A tryptophan on a β-strand marks the site considered here on RAN binding protein 1 from Hexamitinae; the sequence shown may be just one domain. Facing it is a 65-residue minibinder, two helices joined by a loop. All structures and binding effects below come from computation, not experiment.

Target: MQFNFKVEKKEDKPKPAQATEKAAIVAPSQIVTKIEKDEKEVFRQKAKTYRFDASEWKERGEGDIVIAESDKHKRVVMHRDLTGKCAINFIINSDIQIANMANNVKAVTVTCVDYSDGEAKPSVLAFKFKEEEKANQYKKMLTELKEQFKCSTKETEEVEKK

Starting binder: MSQAELFREMIRLYEQLGEAFEENGFFGDGKDPESRKEFMREYRNFLRYARRRLRELEARERRSQ

Here is the predicted structure of the unmutated complex.
């Protein structure tokens, strides 16, 4: 069986967001750590971050939690304030899970696949904001974007309209 | 790791989170019963979704070998 992807020359308007149907796993080269020029920042707030490991919350760093959108994906990125190194980088899709921390109204947990270290890593992350209002805004926006992903995925890549 | 393997590991981590939550709550003493009910409801709903999703991924991998 020969590999022969005969690409039809079609000018249909492919849309990038559909690639996220498999968003739990993407090639690391498809999601760089730097926020790109074609991404729009729709949320930016300072938070301390943690990763759940061996039944403990271990510090992941502090920095601006950014939600960025483009035609390719919607994601959460954080670069540590102290070093500039990317410590959070995950795609917002239907496979993430967002929850409050019951005993900390300023904290949100997210279960996701994180790419900040250069490869896909299943993770449970916590984001601790300075104010409850910021945590609520973060959770609301993640939830809305997660739900938009489901609708977009079902749309079956109909022509992307402005 | 394959998509199914990564997703299976994600589910395992989420299950560990739920066990830790039931023991202690997070970052506090766990005394708000309404917040505990909300967390557990969301937790069970996501596990149901995730387990179904895992079966779909496993089936897809079997077909595309």
């Amino acid at each position: 069986m020969q590999f022969n992807f005969k690409v039809e020359k079609k000018e249909d308007k492919p849309k990038p967001a559909q690639a996220t149907e498999k968003a739990a796993i993407v090639a690391p080269s498809q999601i760089v750590t730097k926020i790109e020029k074609d991404e729009k920042e729709v949320f930016r707030q300072k938070a301390k971050t943690y990763r759940f490991d061996a039944s403990e919350w271990k510090e992941r760093g502090e920095g601006d939690i950014v939600i960025a959108e483009s035609d390719k994906h919607k994601r959460v990125v954080m670069h540590r304030d102290l070093t500039g190194k990317c410590a959070i980088n995950f795609i917002i899709n239907s496979d993430i899970q967002i929850a409050n921390m019951a005993n900390n109204v300023k904290a949100v947990t997210v279960t996701c696949v994180d790419y900040s270290d250069g490869e896909a890593k299943p993770s449970v992350l916590a984001f601790k904001f300075k104010e409850e209002e910021k945590a609520n805004q973060y959770k609301k926006m993640l939830t809305e974007l997660k739900e938009q992903f489901k609708c977009s995925t079902k749309e079956t890549e109909e022509v992307e309209k402005k | 790791m394959s998509q199914a393997e990564l997703f299976r590991e994600m589910i395992r981590l989420y299950e560990q989170l739920g066990e830790a939550f039931e023991e202690n709550g997070f970052f506090g003493d766990g005394k708000d019963p309404e917040s505990r009910k909300e967390f557990m409801r969301e937790y069970r709903n996501f596990l149901r979704y995730a387990r179904r999703r895992l079966r779909e991924l496993e089936a897809r991998e079997r077909r595309s070998q």

Each mutant is made from, and compared with, the incumbent, the best design so far. Mutated residues always belong to the binder, and their contact partners to the target.

## Mutant 1

In helix 1, L6 rests against target I25 and P122, while Y14 hydrogen-bonds to Q97 and touches T111. Loop residue G25 grazes N103. How do L6Y, Y14R and G25K change predicted affinity?

Result: They probably lower it sharply, and no reliable binding mode emerges. Crowding at position 6 or losing the ring at 14 could be responsible.

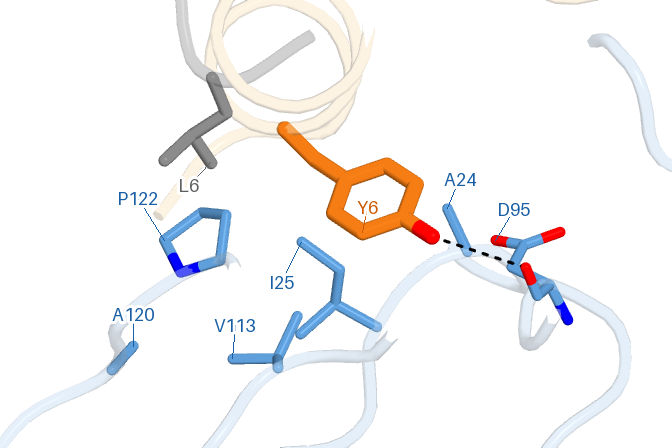
L6Y near target I25, V113 and P122, with the old side chain gray, the new one orange and target residues blue. Here and below, any dashes link polar atoms that lie close in one sampled model; the text counts only contacts that most of the models share.

## Mutant 2

Loop residue G28 skims target N103. In helix 2, F39 lies against A99 and R53 forms a salt bridge with D95. Is the binder improved by G28Y, F39Q and R53N?

Result: It appears not; predicted binding worsens greatly, with no trustworthy placement. Losing a flexible glycine, a nonpolar contact and a charge pair together may be too costly.

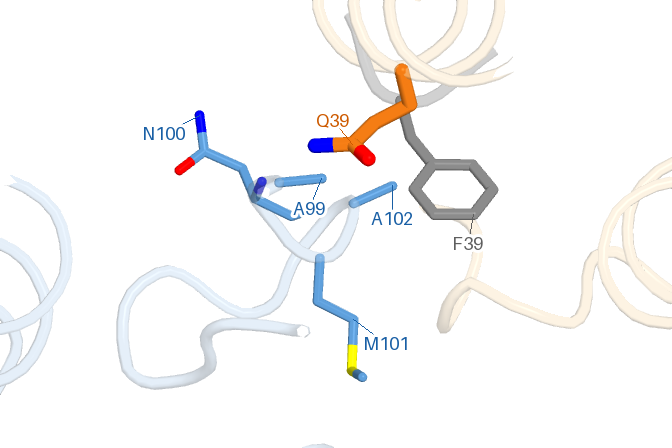
F39Q beside target A99, N100, M101 and A102.

## Mutant 3

Q3 in helix 1 touches target I25, F26 in the loop touches M101, and E42 in helix 2 only brushes Q97 and A99. Are Q3S, F26L and E42R likely to harm binding?

Result: Yes, they are predicted to be harmful. The model cannot place this mutant confidently, so contacts offer no explanation.

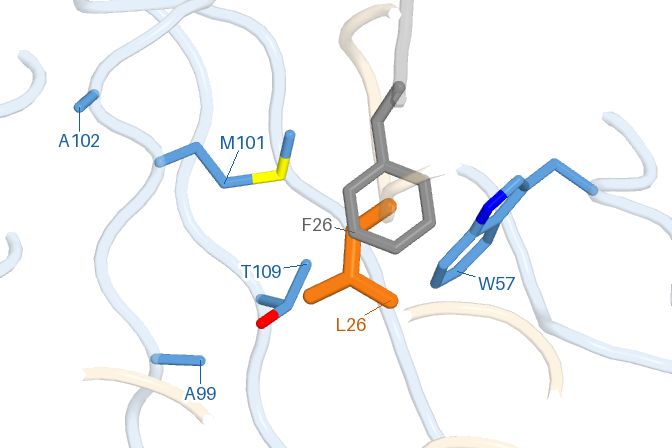
F26L near target W57, M101 and T109.

## Mutant 4

E9 leans on target P122, the backbone of G30 hydrogen-bonds to N103, and R36 grazes A102. Where does the E9R, G30A, R36W mutant stand in predicted binding?

Result: About level with the incumbent. R9 still meets P122, A30 loses the hydrogen bond, and W36 finds no lasting partner. Position 9 seems to tolerate either charge, perhaps because both side chains offer the proline a nonpolar stem.

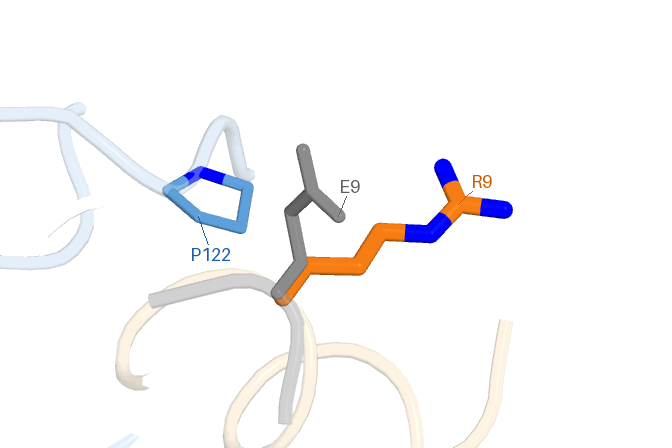
E9R next to target P122.

## Mutant 5

M10 sits against target T111 and C112, F46 covers D95, I96 and Q97, and E42 makes only glancing contact. What do M10D, E42D and F46Q do to affinity?

Result: A large drop is predicted, with no dependable pose. Two hydrophobic contact residues turn polar, and burying aspartate at 10 would plausibly be expensive because it must shed water.

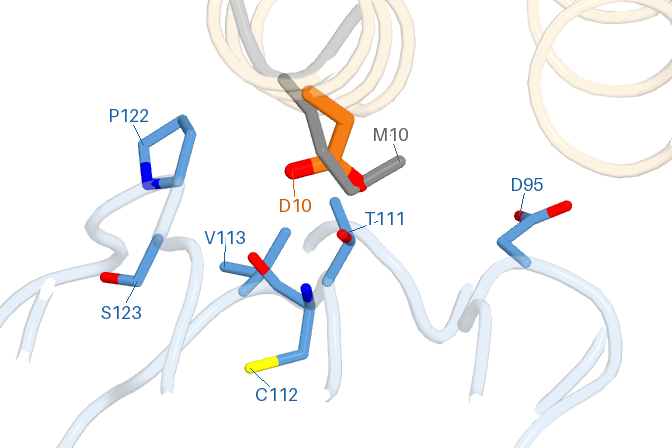
M10D near target T111, C112 and V113, with the mutant overlaid on the earlier pose.

## Mutant 6

In helix 1, Q16 brushes target F52 and F21 contacts A102; in helix 2, R53 pairs with D95. Do Q16H, F21N and R53Q improve the binder?

Result: Apparently not; modelled binding worsens. The binder shifts, H16 remains marginal, N21 disengages and Q53 cannot keep the salt bridge. Binder F27 also leaves target W57. These losses seem to outweigh new contacts with target I25 and A102.

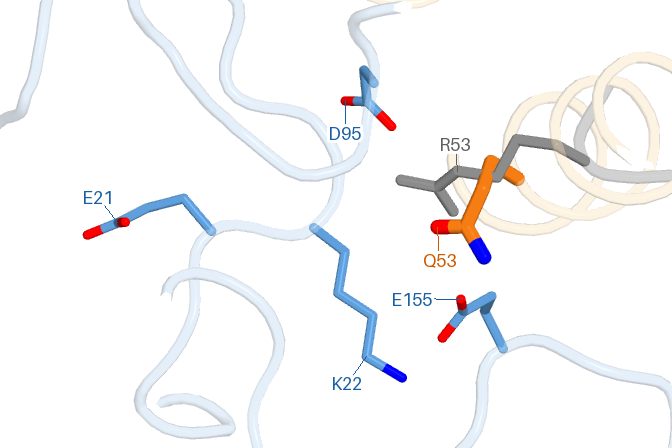
R53Q near target E21, K22 and D95.

## Mutant 7

A20 in helix 1 touches target F52. In the loop, K31 skims N103 and D32 has no regular partner. Would A20S, K31M and D32E hurt binding?

Result: No, the predicted effect is neutral. S20 keeps F52, M31 grazes A102 and E32 stays free. The pose moves and sheds some packing, but the mutations are conservative or peripheral, which may explain the tolerance.

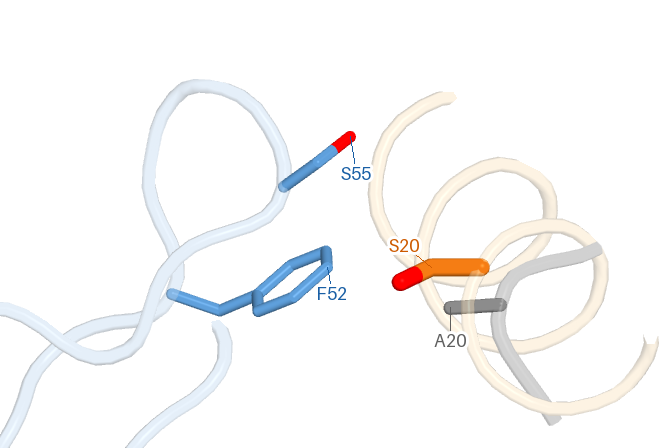
A20S near target F52 and S55, with the old binder overlaid on the new pose.

## Mutant 8

L17 nestles among target F52, W57 and V124. R60 forms a salt bridge with E21 but lies near the like-charged K22, and S2 is unengaged. How does the S2D, L17I, R60L mutant compare in predicted binding?

Result: Far behind the incumbent, without a credible pose. Isoleucine branches closer to the backbone than leucine and may fit this hydrophobic patch poorly, though the lost salt bridge could also matter.

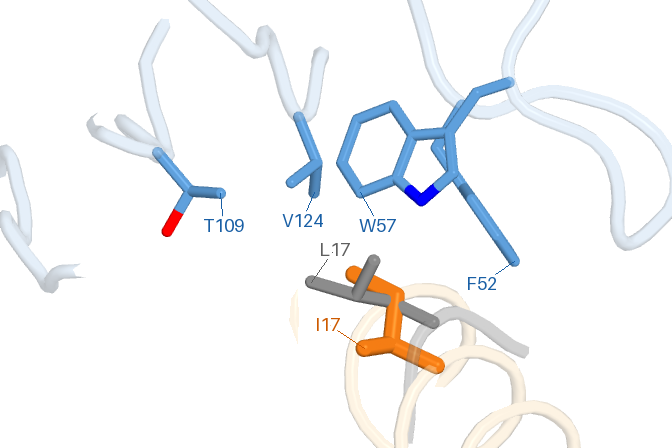
L17I among target F52, W57, T109 and V124.

## Mutant 9

Loop residue F27 lies against target W57 and M101, while S2 and E42 contribute little contact. How do S2A, F27H and E42Q affect affinity?

Result: They probably lower it, according to the prediction. A2 stays free and Q42 only grazes Q97. H27 makes a backbone hydrogen bond to N103 but gives up W57 and M101, suggesting that this patch prefers a nonpolar ring.

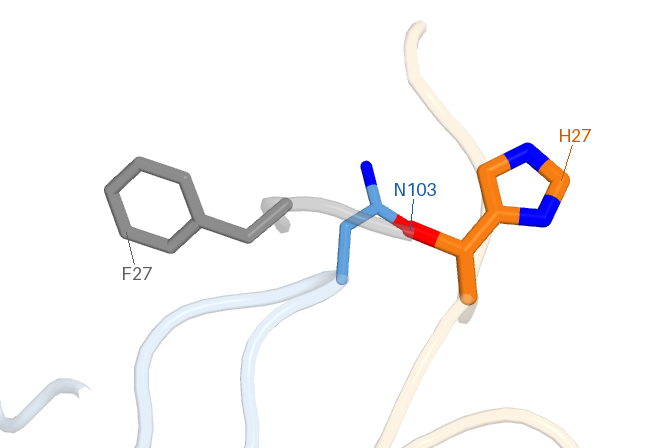
F27H beside target N103, with the old binder overlaid on the new pose.

## Mutant 10

D29 brushes target N103, G30 hydrogen-bonds to it, and E42 hovers by Q97 and A99. Is the binder better with D29H, G30L and E42K?

Result: It appears not; computed binding worsens. H29 takes over the backbone bond to N103, L30 meets A102 and K42 remains marginal. Both helices lose contacts, including binder Y49's hydrogen bond to target S94, so the bulkier loop may disturb their seating.

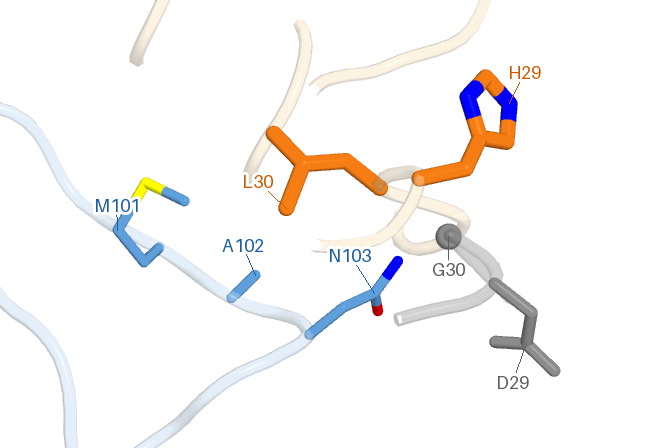
G30L and D29H near target M101, A102 and N103.

## Mutant 11

F26 touches target M101, F46 spans D95 to Q97, and R60 pairs with E21. Are F26D, F46E and R60T likely to be detrimental?

Result: Yes, weaker binding is predicted. D26 moves to N103, T60 disengages, and E46 keeps Q97 while gaining a salt bridge with K146. Binder F27 loses target W57. The new charge pair seems a poor trade for the aromatic packing.

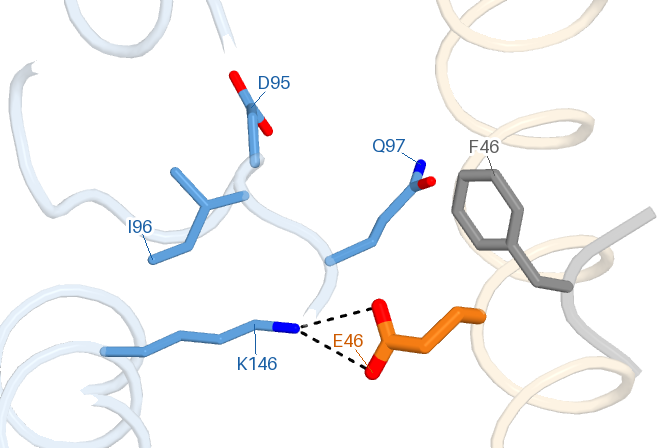
F46E near target D95, I96, Q97 and K146.

## Mutant 12

A20 touches target F52, D29 skims N103, and E42 brushes Q97 and A99. Where do A20E, D29E and E42Q leave predicted binding?

Result: Far ahead, so this mutant becomes the incumbent. In a shifted pose, E20 keeps F52, E29 reaches V105, and Q42 hydrogen-bonds to the backbone of N100. An amide can donate a hydrogen bond where a carboxylate cannot, which may help. Yet E42Q made no such bond in mutant 9, so any benefit seems to depend on context.

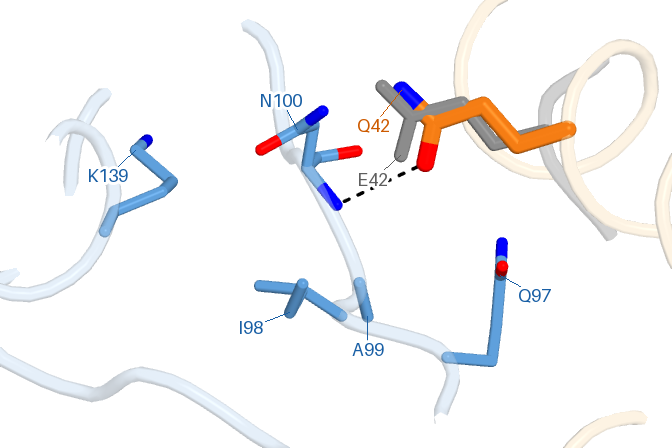
E42Q near target Q97, A99 and N100.

## Mutant 13

In the new incumbent, Q16 grazes target F52, F26 touches M101 and T109, and E56 in helix 2 sits near the like-charged E157. How do Q16E, F26W and E56H change affinity?

Result: They are predicted to lower it steeply. E16 settles against F52, W26 adds A107, and H56 removes the repulsion, though binder Q42 loses its packing against target N100. These mostly favorable-looking changes do not explain the drop.

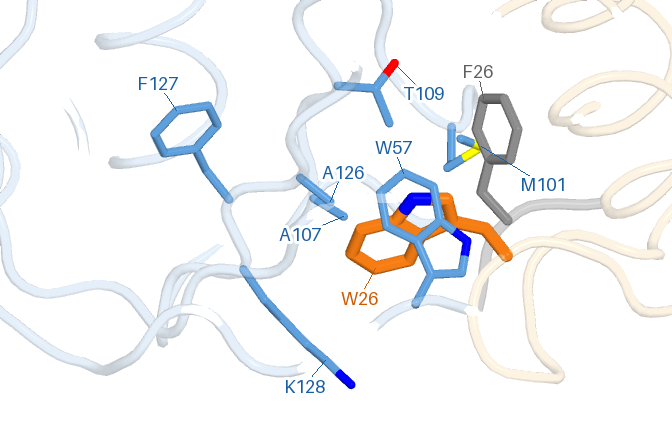
F26W near target W57, M101, A107 and T109.

## Mutant 14

E20 lies on target F52, E38 in helix 2 skims N100 and A102, and Q42 bonds to the N100 backbone. Do E20S, E38L and Q42K make a better binder?

Result: Seemingly not; predicted binding falls greatly and the placement is uncertain. Serine at 20 was tolerated earlier, which casts some suspicion on losing Q42's bond, but that was a different background.

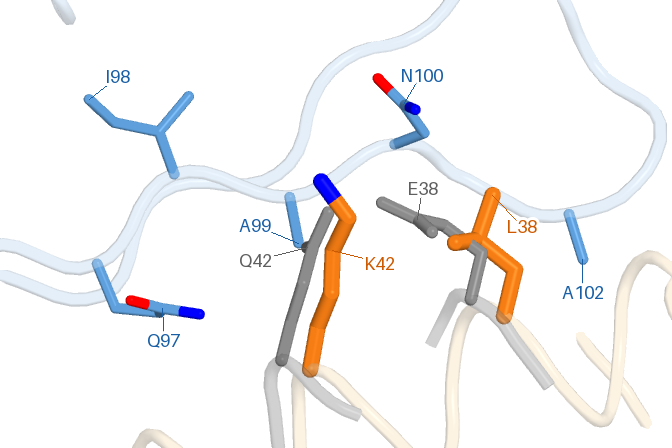
Q42K and E38L near target Q97, N100 and A102.

## Mutant 15

M10 contacts target T111 and C112, F27 sits among Y50, W57, A107 and A126, and S35 in helix 2 hydrogen-bonds to the N103 backbone. Are M10T, F27Y and S35N expected to damage binding?

Result: Yes, severely, and no convincing pose is found. Threonine may be too short at 10, or a hydroxyl may be unwelcome in the surroundings of 27.

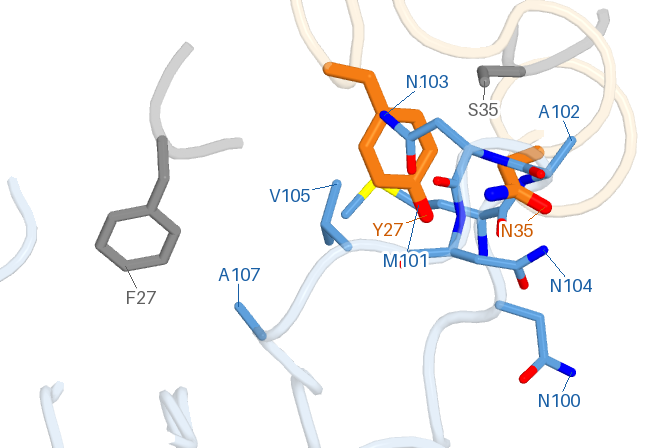
F27Y and S35N near target M101, N103 and A107, with the mutant overlaid on the earlier pose.

## Mutant 16

L6 touches target I25 and P122, M10 touches T111 and C112, and F26 touches M101 and T109. Where does the L6I, M10Y, F26N mutant stand in predicted binding?

Result: Ahead, and it replaces the incumbent. The pose shifts, and I6 meets V113 and P122. Y10 keeps methionine's partners, adds P122, and hydrogen-bonds to the backbone of C112 and V113. N26 retains M101 and hydrogen-bonds to W57 and N103. Pairing packing with well-placed polar groups plausibly helps, though no mutation is tested alone.

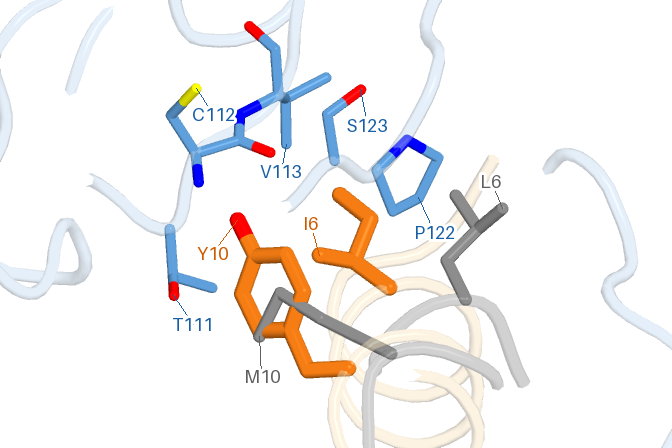
M10Y and L6I near target T111, C112, V113 and P122, with the old binder overlaid on the new pose.

## What the target wants

The best design overall is mutant 16, carrying L6I, M10Y, A20E, F26N, D29E and E42Q. Its modelled interface is confident, and it is predicted to bind far better than the start.

Final binder: MSQAEIFREYIRLYEQLGEEFEENGNFGEGKDPESRKEFMRQYRNFLRYARRRLRELEARERRSQ

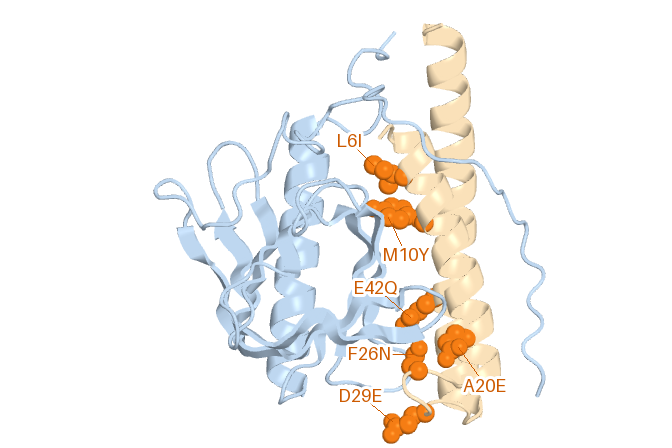
The final complex, with the target pale blue, the binder pale orange and side chains that differ from the start as orange spheres.

Since mutations always came in groups, preferences at single positions are inferences. The predictions favor a hydrophobic center, with binder L17 against target F52 and W57, and binder F27 against target Y50, W57 and M101. Along helix 1, they favor aliphatic I6 and aromatic Y10 and Y14 over the target surface formed by T111 to V113 and P122 to V124. On helix 2, they favor nonpolar F46 over target Q97 and T111.

Around this packing, the predictions favor neutral hydrogen-bonding side chains: binder Y10 to the target's C112 and V113 backbone, binder N26 to target W57 and N103, and binder Q42 to the target's N100 backbone. Target D95 is met by a hydrogen bond from binder Y49 and a salt bridge from binder R53. Binder position 9 appears permissive.

The predictions disfavor mutants with short polar residues at binder position 10, isoleucine at 17, histidine or tyrosine at 27, polar residues at 46, a positive charge at 42, or no arginine at 53. Bulk alone is no guide: tyrosine at 10 accompanies a predicted gain, while tryptophan at 26 accompanies a large predicted loss.